The target is the MD-2-related lipid-recognition domain-containing protein from Stomoxys calcitrans.

Target sequence: MSRYLLLVIMLTGLKSVQTARRSFNVEIYKINCDNFRSPMKFFNCAFTKLDTNRFASDCALMLERQLLRNAEIGIEVTYVLPKGQNIVKFLQIKLNICDALEQLKTVPLLKKLFIELIHNSNIPYTCPIKGNEVYNMTGFIISDEVFPPYTPILAFNYTVSFYENQKLFATHHTQGATVPRSKI

Starting nanobody, numbered sequentially along the chain: QVQLQESGGGLVQPGGSLRLSCAASGDDFDDYAFGWYRQAPGHQRELVAVKQPDKEPVYTESVKGRFTISRDNARKMVYLQMNSLKPEDTAVYYCNAQENSSSTKPGFSVAYWGQGTQVTVSS

The two are predicted to dock like this:
């Protein structure tokens, strides 16, 4: 099983196999996307609060030119517990973008697990990733379901970093927390 | 907080034109990036055009040269001029506003959406 598939399963695995309601809600406090340099031409992200524990995420990007085959995506998840002072790195990985896309295309189980992402985006399944084309993910729902059922109360940071020739050119940041769901 | 109301949708023949309008209410209009998104049945909502403060508009490839986004800060209006319309342009069009943020400034990027206006291009 590829490293990418293992990562995806770990990020979503407890959610997909358990239907019990979590004891927490998710809050999103900040989403932003930053464009540092070429080849990123446009990179915008925002969220919309739909209801308690329900947020829609919308991201769009355009490249000035075709992305090089050596481009990489980094994913980092960190958290802080309410009484803790230390930042804990839960996840830190770096993947070749073209290889990751091929895994989504060729692994039916992975595609099935990420059907919501696929249906809310125009992510290409193959390289090259073209310039001057808008790639977007719209209406991606963030709720308690994206977390494992027994996730403690915590503050989290989710970072996606884009590299070409090992040089960072753009980032996405999401900041949020799990919060107690009910007093009653 | 910004509320958005679209208008100007309708039925049009291929090759025709429409002008969509988006009225924004609330403070800080000048600070927002405004955009138009569209969603056809069975498809994801996609970005059509966006105008950030003090930047050139960005368009999805399929509408370049045919669509023009503009904004009137005095009237708090955002427009989408759609020329040379094609059947594949048929969709619900949504006005969108979001705070224009960067990595060097604290803040949040909350999106505001209108209710949508239907554009139908059919022969």

Every structure and outcome here is computed, so the verdicts describe how good an interface is predicted to be, and none has been checked by experiment.

What does V50P/F108S do to the starting nanobody, our first template?

Prediction: The mutant scores below the template. The binder's V50, in CDR2, rests against target F42, while F108, in CDR3, lies against target Y29 and K30. With both replaced, the model finds no reliable way to dock the nanobody. Proline may strain the backbone and serine gives up a large nonpolar surface, but we cannot tell which substitution is responsible.

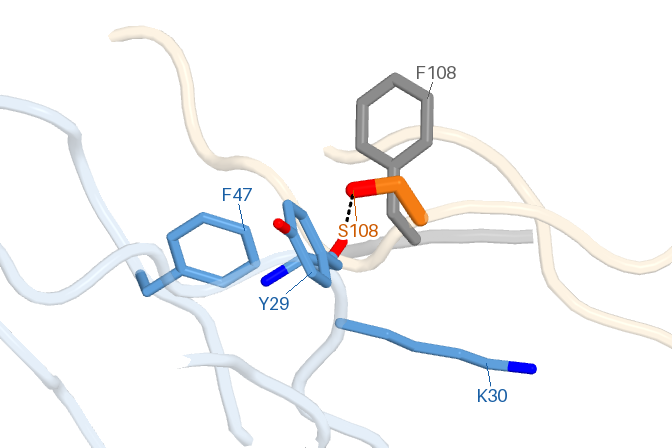
F108S near target Y29, K30 and F47, with the old side chain in gray, the new one in orange and target residues in blue. These views use one predicted model apiece and draw its polar contacts as dashes; only those that persist from model to model count as bonds in the text.

How does V58L, in CDR2, compare?

Prediction: Binding is expected to be weaker. The binder's V58 sits against target F42 and M62, both hydrophobic. Leucine keeps F42 but trades M62 for K41, which suggests that the shorter valine fits this greasy patch better.

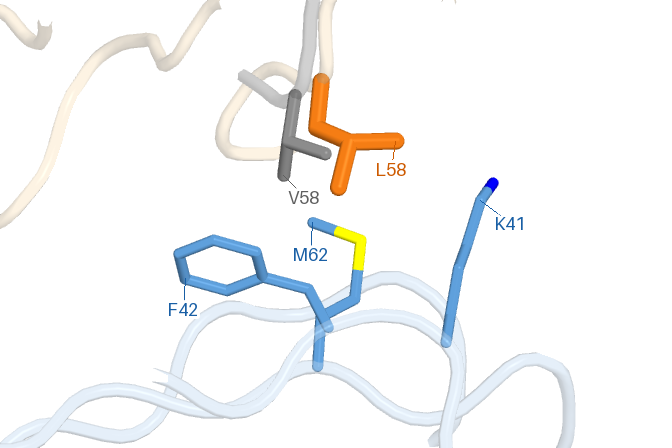
V58L with target K41, F42 and M62.

What happens with A111V in CDR3?

Prediction: This is expected to hurt a great deal. The binder's A111 hydrogen-bonds to target F47, backbone to backbone, and the mutant has no dependable docked structure. Such pairing brings two chains very close, so there may be no room for a branched side chain.

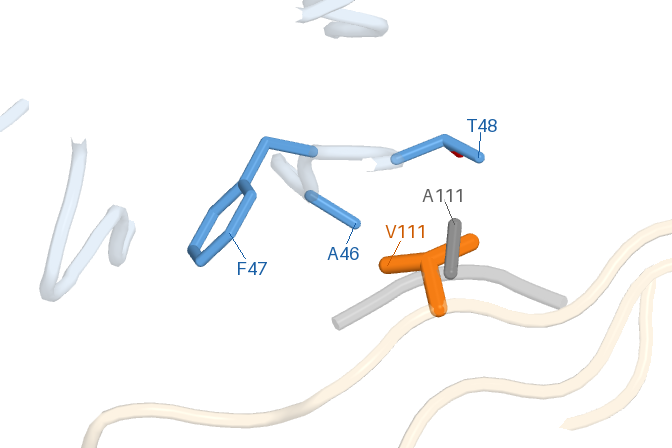
A111V, laid onto the template's pose, with target A46, F47 and T48.

What about Q52R in CDR2?

Prediction: The mutant scores far below the template. The binder's Q52 only grazes target F42 and N44, yet with arginine the complex can no longer be modelled with confidence. A longer, charged side chain may be hard to accommodate here, though such light contacts do not explain so large a drop.

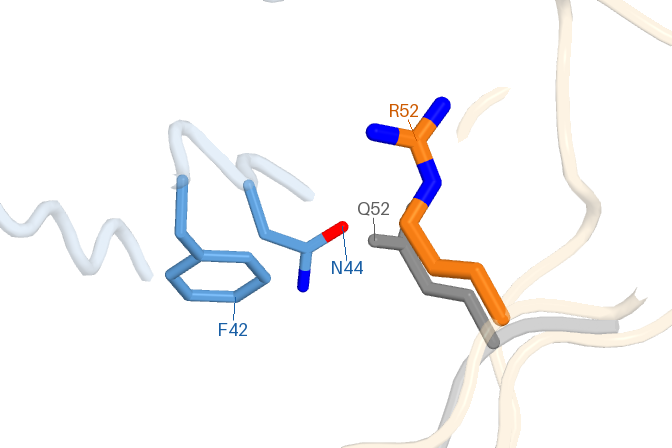
Q52R beside target F42 and N44.

Does S103V, in CDR3, change anything?

Prediction: It is expected to make a weaker binder. The binder's S103 has no lasting contact with the target in this template, and the valine mutant's placement is uncertain. The contacts offer no explanation.

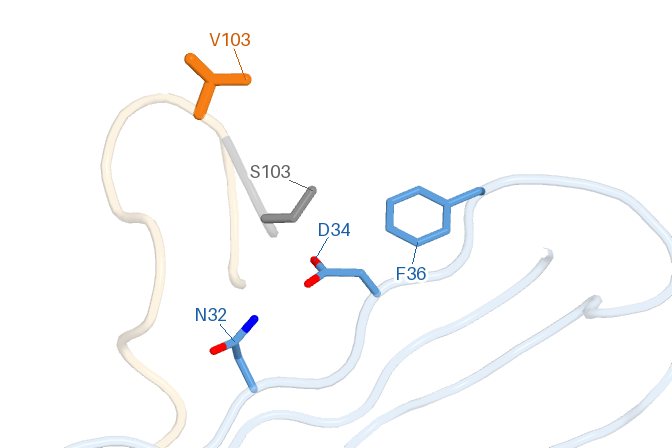
S103V, laid onto the template's pose, with target N32, D34 and F36.

How does S109G, also in CDR3, fare?

Prediction: Predicted binding is much stronger. The binder's S109 hydrogen-bonds to the backbone of target I31, touches A46 and pairs its own backbone with that of F47. Glycine keeps only the F47 pairing, but its neighbors gain. Binder F108 now pairs with the backbone of target I31 and leans on N32, and binder Q98 hydrogen-bonds to the backbone of target C45.

Removing the side chain probably lets the loop settle closer to the target's strands, a gain that can outweigh the contacts given up. The S109G mutant becomes the template.

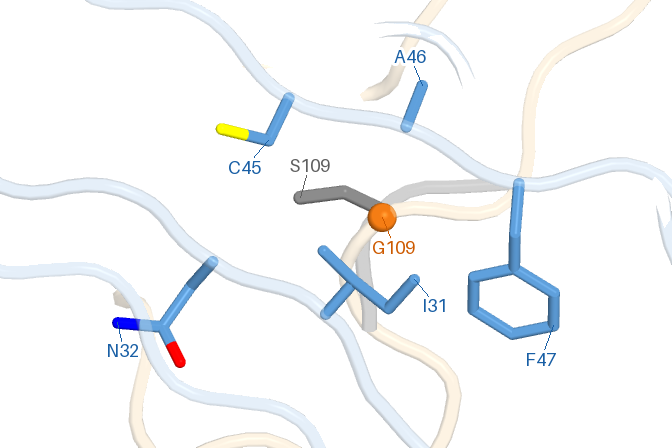
S109G with target I31, N32, C45, A46 and F47.

What is the effect of N100D in CDR3?

Prediction: The mutant scores about level with the template. Neither asparagine nor aspartate makes a persistent contact with the target, so the added negative charge seems to matter little. The template keeps N100.

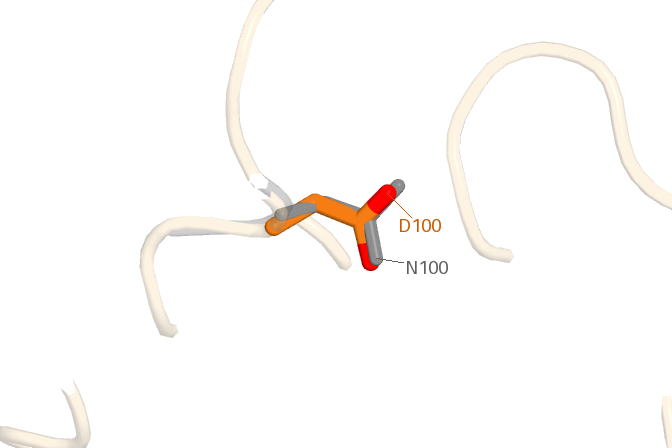
N100D, with no target residue close enough to be drawn.

What does A111V do now that G109 is in place?

Prediction: Once again, the mutant is expected to be a far weaker binder. Binder A111 still pairs with the backbone of target F47 in the template, and valine again leaves the docking unresolved. A glycine two residues away apparently does not make room for it.

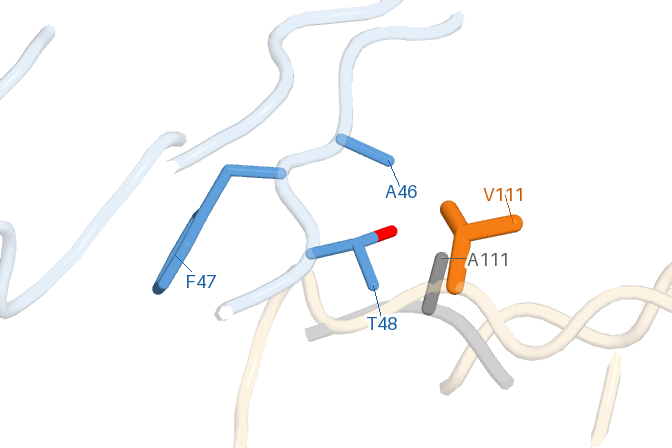
A111V with target A46, F47 and T48.

And Y59W/A111W, which places a tryptophan in both CDR2 and CDR3?

Prediction: Predicted binding is far weaker. The binder's Y59 only brushes target M62 and V134, whereas A111 holds the backbone link to target F47. No trustworthy complex emerges for the mutant. Crowding at 111 would agree with the valine results, but a contribution from Y59W cannot be excluded.

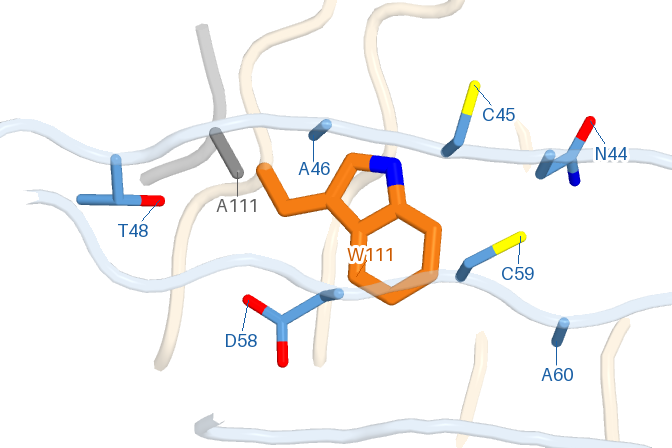
A111W with target N44, C45, A46, T48, D58, C59 and A60.

How does G109M compare with the template?

Prediction: It scores far lower. The binder's G109 meets target F47 through the backbone alone, and with methionine the model cannot settle on a binding position. A long side chain probably obstructs the close approach that glycine allows.

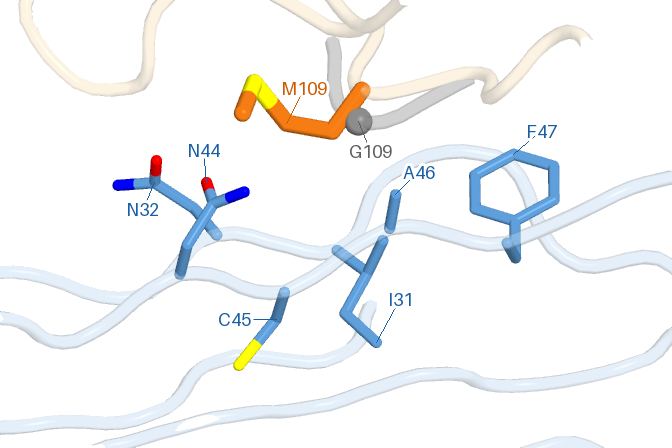
G109M among target I31, N32, N44, C45, A46 and F47.

What happens with V110G, one position along?

Prediction: The substitution is expected to hurt badly. The binder's V110 presses against the ring of target F47, which glycine hardly reaches. Farther away, binder Q44 loses hydrogen bonds to target T138 and the backbone of N120, and binder V58 loses touch with target M62, although binder L47 picks up target A60.

These distant changes suggest that valine helps seat the whole nanobody. Glycine suits position 109, but next door a hydrophobic side chain appears to be needed.

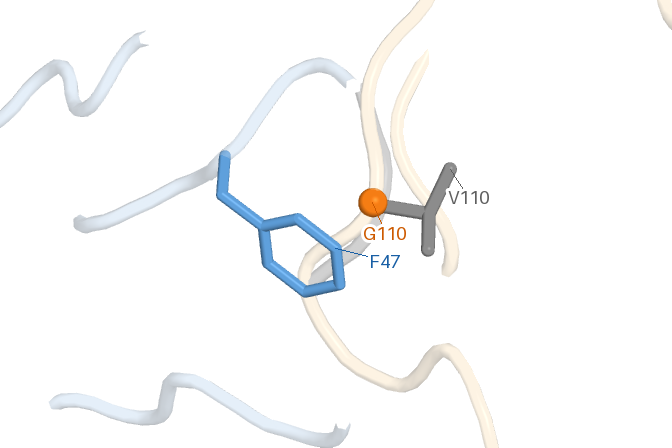
V110G beside target F47.

What about G109Q?

Prediction: This mutant, too, is expected to bind far more weakly. With glutamine replacing the glycine that pairs with target F47, no convincing docked structure is found. Polar glutamine, nonpolar methionine and even small serine all trail glycine, pointing to limited space or a need for glycine's backbone flexibility.

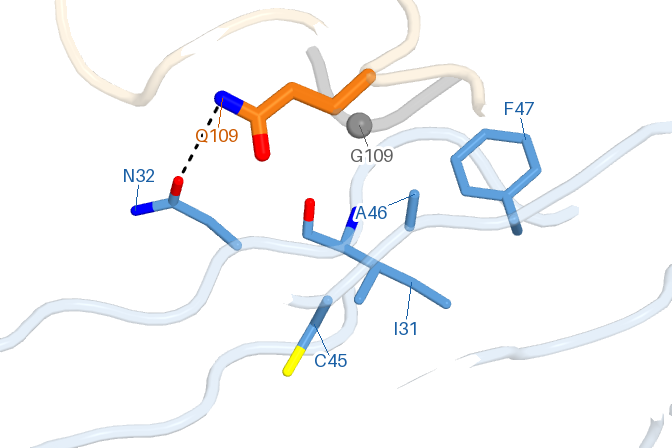
G109Q with target I31, N32, C45, A46 and F47.

Where does F108V, in CDR3, land?

Prediction: It scores above the template. The binder's F108 lies against target K30 and N32 and pairs with the backbone of I31. Valine gives up N32 but retains the rest. Elsewhere, binder Q52 gains a hydrogen bond to target N44 and the backbone of binder A111 gains one to target T48, while binder Q98 loses its bonds to target N44 and C45.

The aromatic ring seems dispensable, and valine's preference for an extended backbone may suit pairing with a strand. F108V joins S109G in the template.

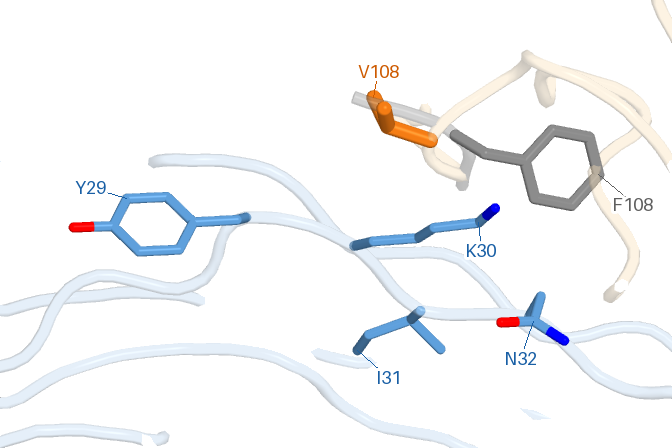
F108V with target Y29, K30, I31 and N32.

What does S103L do on this template?

Prediction: It is expected to hurt. Here the binder's S103 hydrogen-bonds to target D34 through both its side chain and its backbone. Leucine makes no stable contact, and binder Y37 also loses touch with target T138. Losing D34 may contribute, but valine scored lower even when serine had no such bonds, so this loop position may simply disfavor branched, hydrophobic side chains.

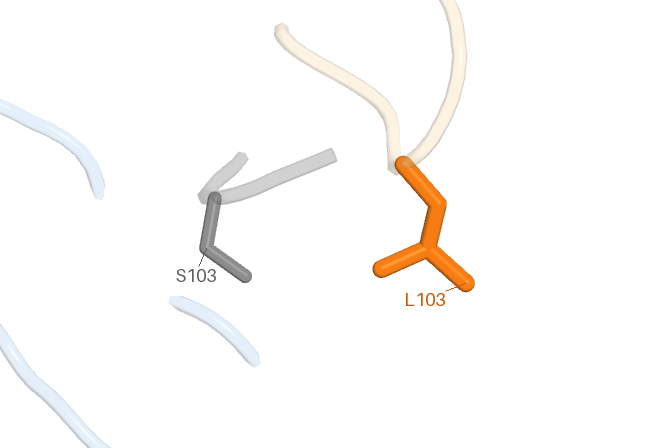
S103L, with the old binder laid onto the new pose and no target residue close enough to be drawn.

How does V50F/S101R, spanning CDR2 and CDR3, fare?

Prediction: The mutant is expected to be a stronger binder. At binder position 50, phenylalanine keeps valine's contact with target F42 and extends to N44. Binder S101 only skims target I31, N32 and C33, whereas arginine hydrogen-bonds to N32 and to the backbones of I31 and C45. Binder Q98 regains its bond to target N44 as binder Q52 loses its own, and binder Q44 loses a bond to the backbone of target N136.

An aromatic ring is a natural partner for F42, and arginine has the reach and the hydrogen-bond donors to bridge neighboring strands. Either or both could account for the gain, and both enter the template.

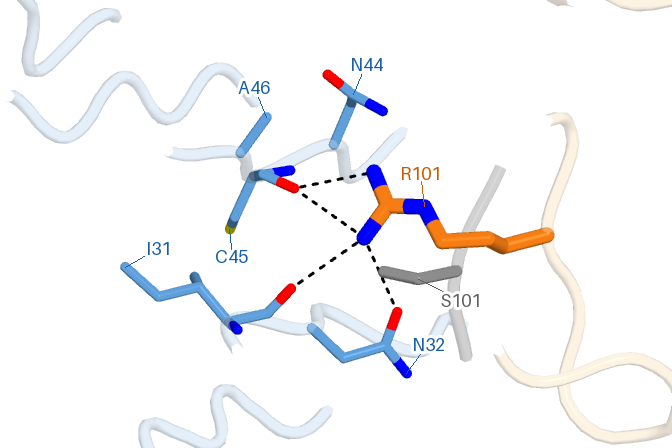
S101R with target I31, N32, N44, C45 and A46.

What is the effect of R101K/S103P in CDR3?

Prediction: Predicted binding is essentially unchanged. Lysine at binder position 101 keeps the hydrogen bond to target N32 but not arginine's bonds to the I31 and C45 backbones. Binder S103 is only in marginal contact with target D34 in this template, and proline has no consistent partner. Arginine's extra bonds may not be essential, or the two substitutions may offset each other. The template stays as it is.

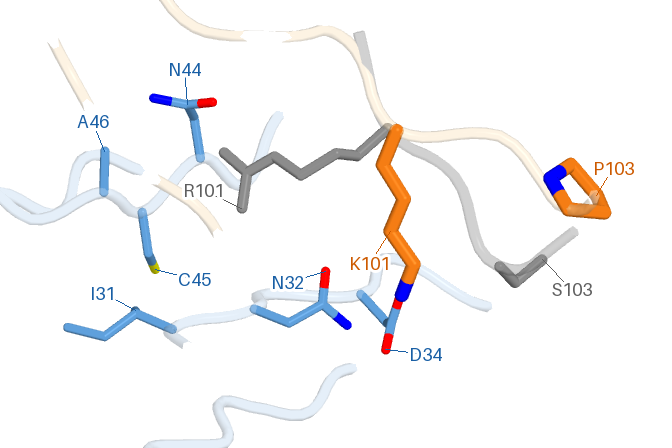
R101K/S103P with target I31, N32, D34, N44, C45 and A46.

The best design overall carries V50F/S101R/F108V/S109G. It scores far above the starting nanobody, and its interface is modelled with confidence.

Final sequence: QVQLQESGGGLVQPGGSLRLSCAASGDDFDDYAFGWYRQAPGHQRELVAFKQPDKEPVYTESVKGRFTISRDNARKMVYLQMNSLKPEDTAVYYCNAQENRSSTKPGVGVAYWGQGTQVTVSS

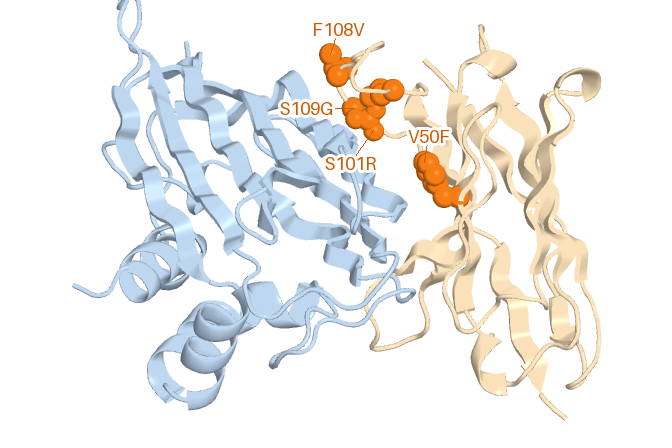
The final complex, with the target in pale blue, the binder in pale orange and the side chains that differ from the start as orange spheres.

So what does this target want from a binder? Above all, the predictions favor a CDR3 that lies close along its strands, with binder positions 108 to 111 making backbone hydrogen bonds to target I31, F47 and T48. That stretch does best with valine at 108, glycine at 109, a hydrophobic valine at 110 against target F47, and a small alanine at 111. Nearby, a long, basic residue at binder position 101 reaches target N32, though its benefit was never isolated.

The predictions also favor nonpolar cover for target F42, supplied by binder L47, F50 and V58, with V58 also reaching target M62. The framework adds contacts that no mutant tested directly: binder Q44 with target N120 to N122 and T138, R45 with T138, L47 with A60, V134 and N136, T60 with V134, and W113 with T48.

On the binder, the modelled results argue against any side chain at 109, anything larger than alanine at 111, glycine at 110, arginine at 52, leucine at 58, and valine or leucine at 103.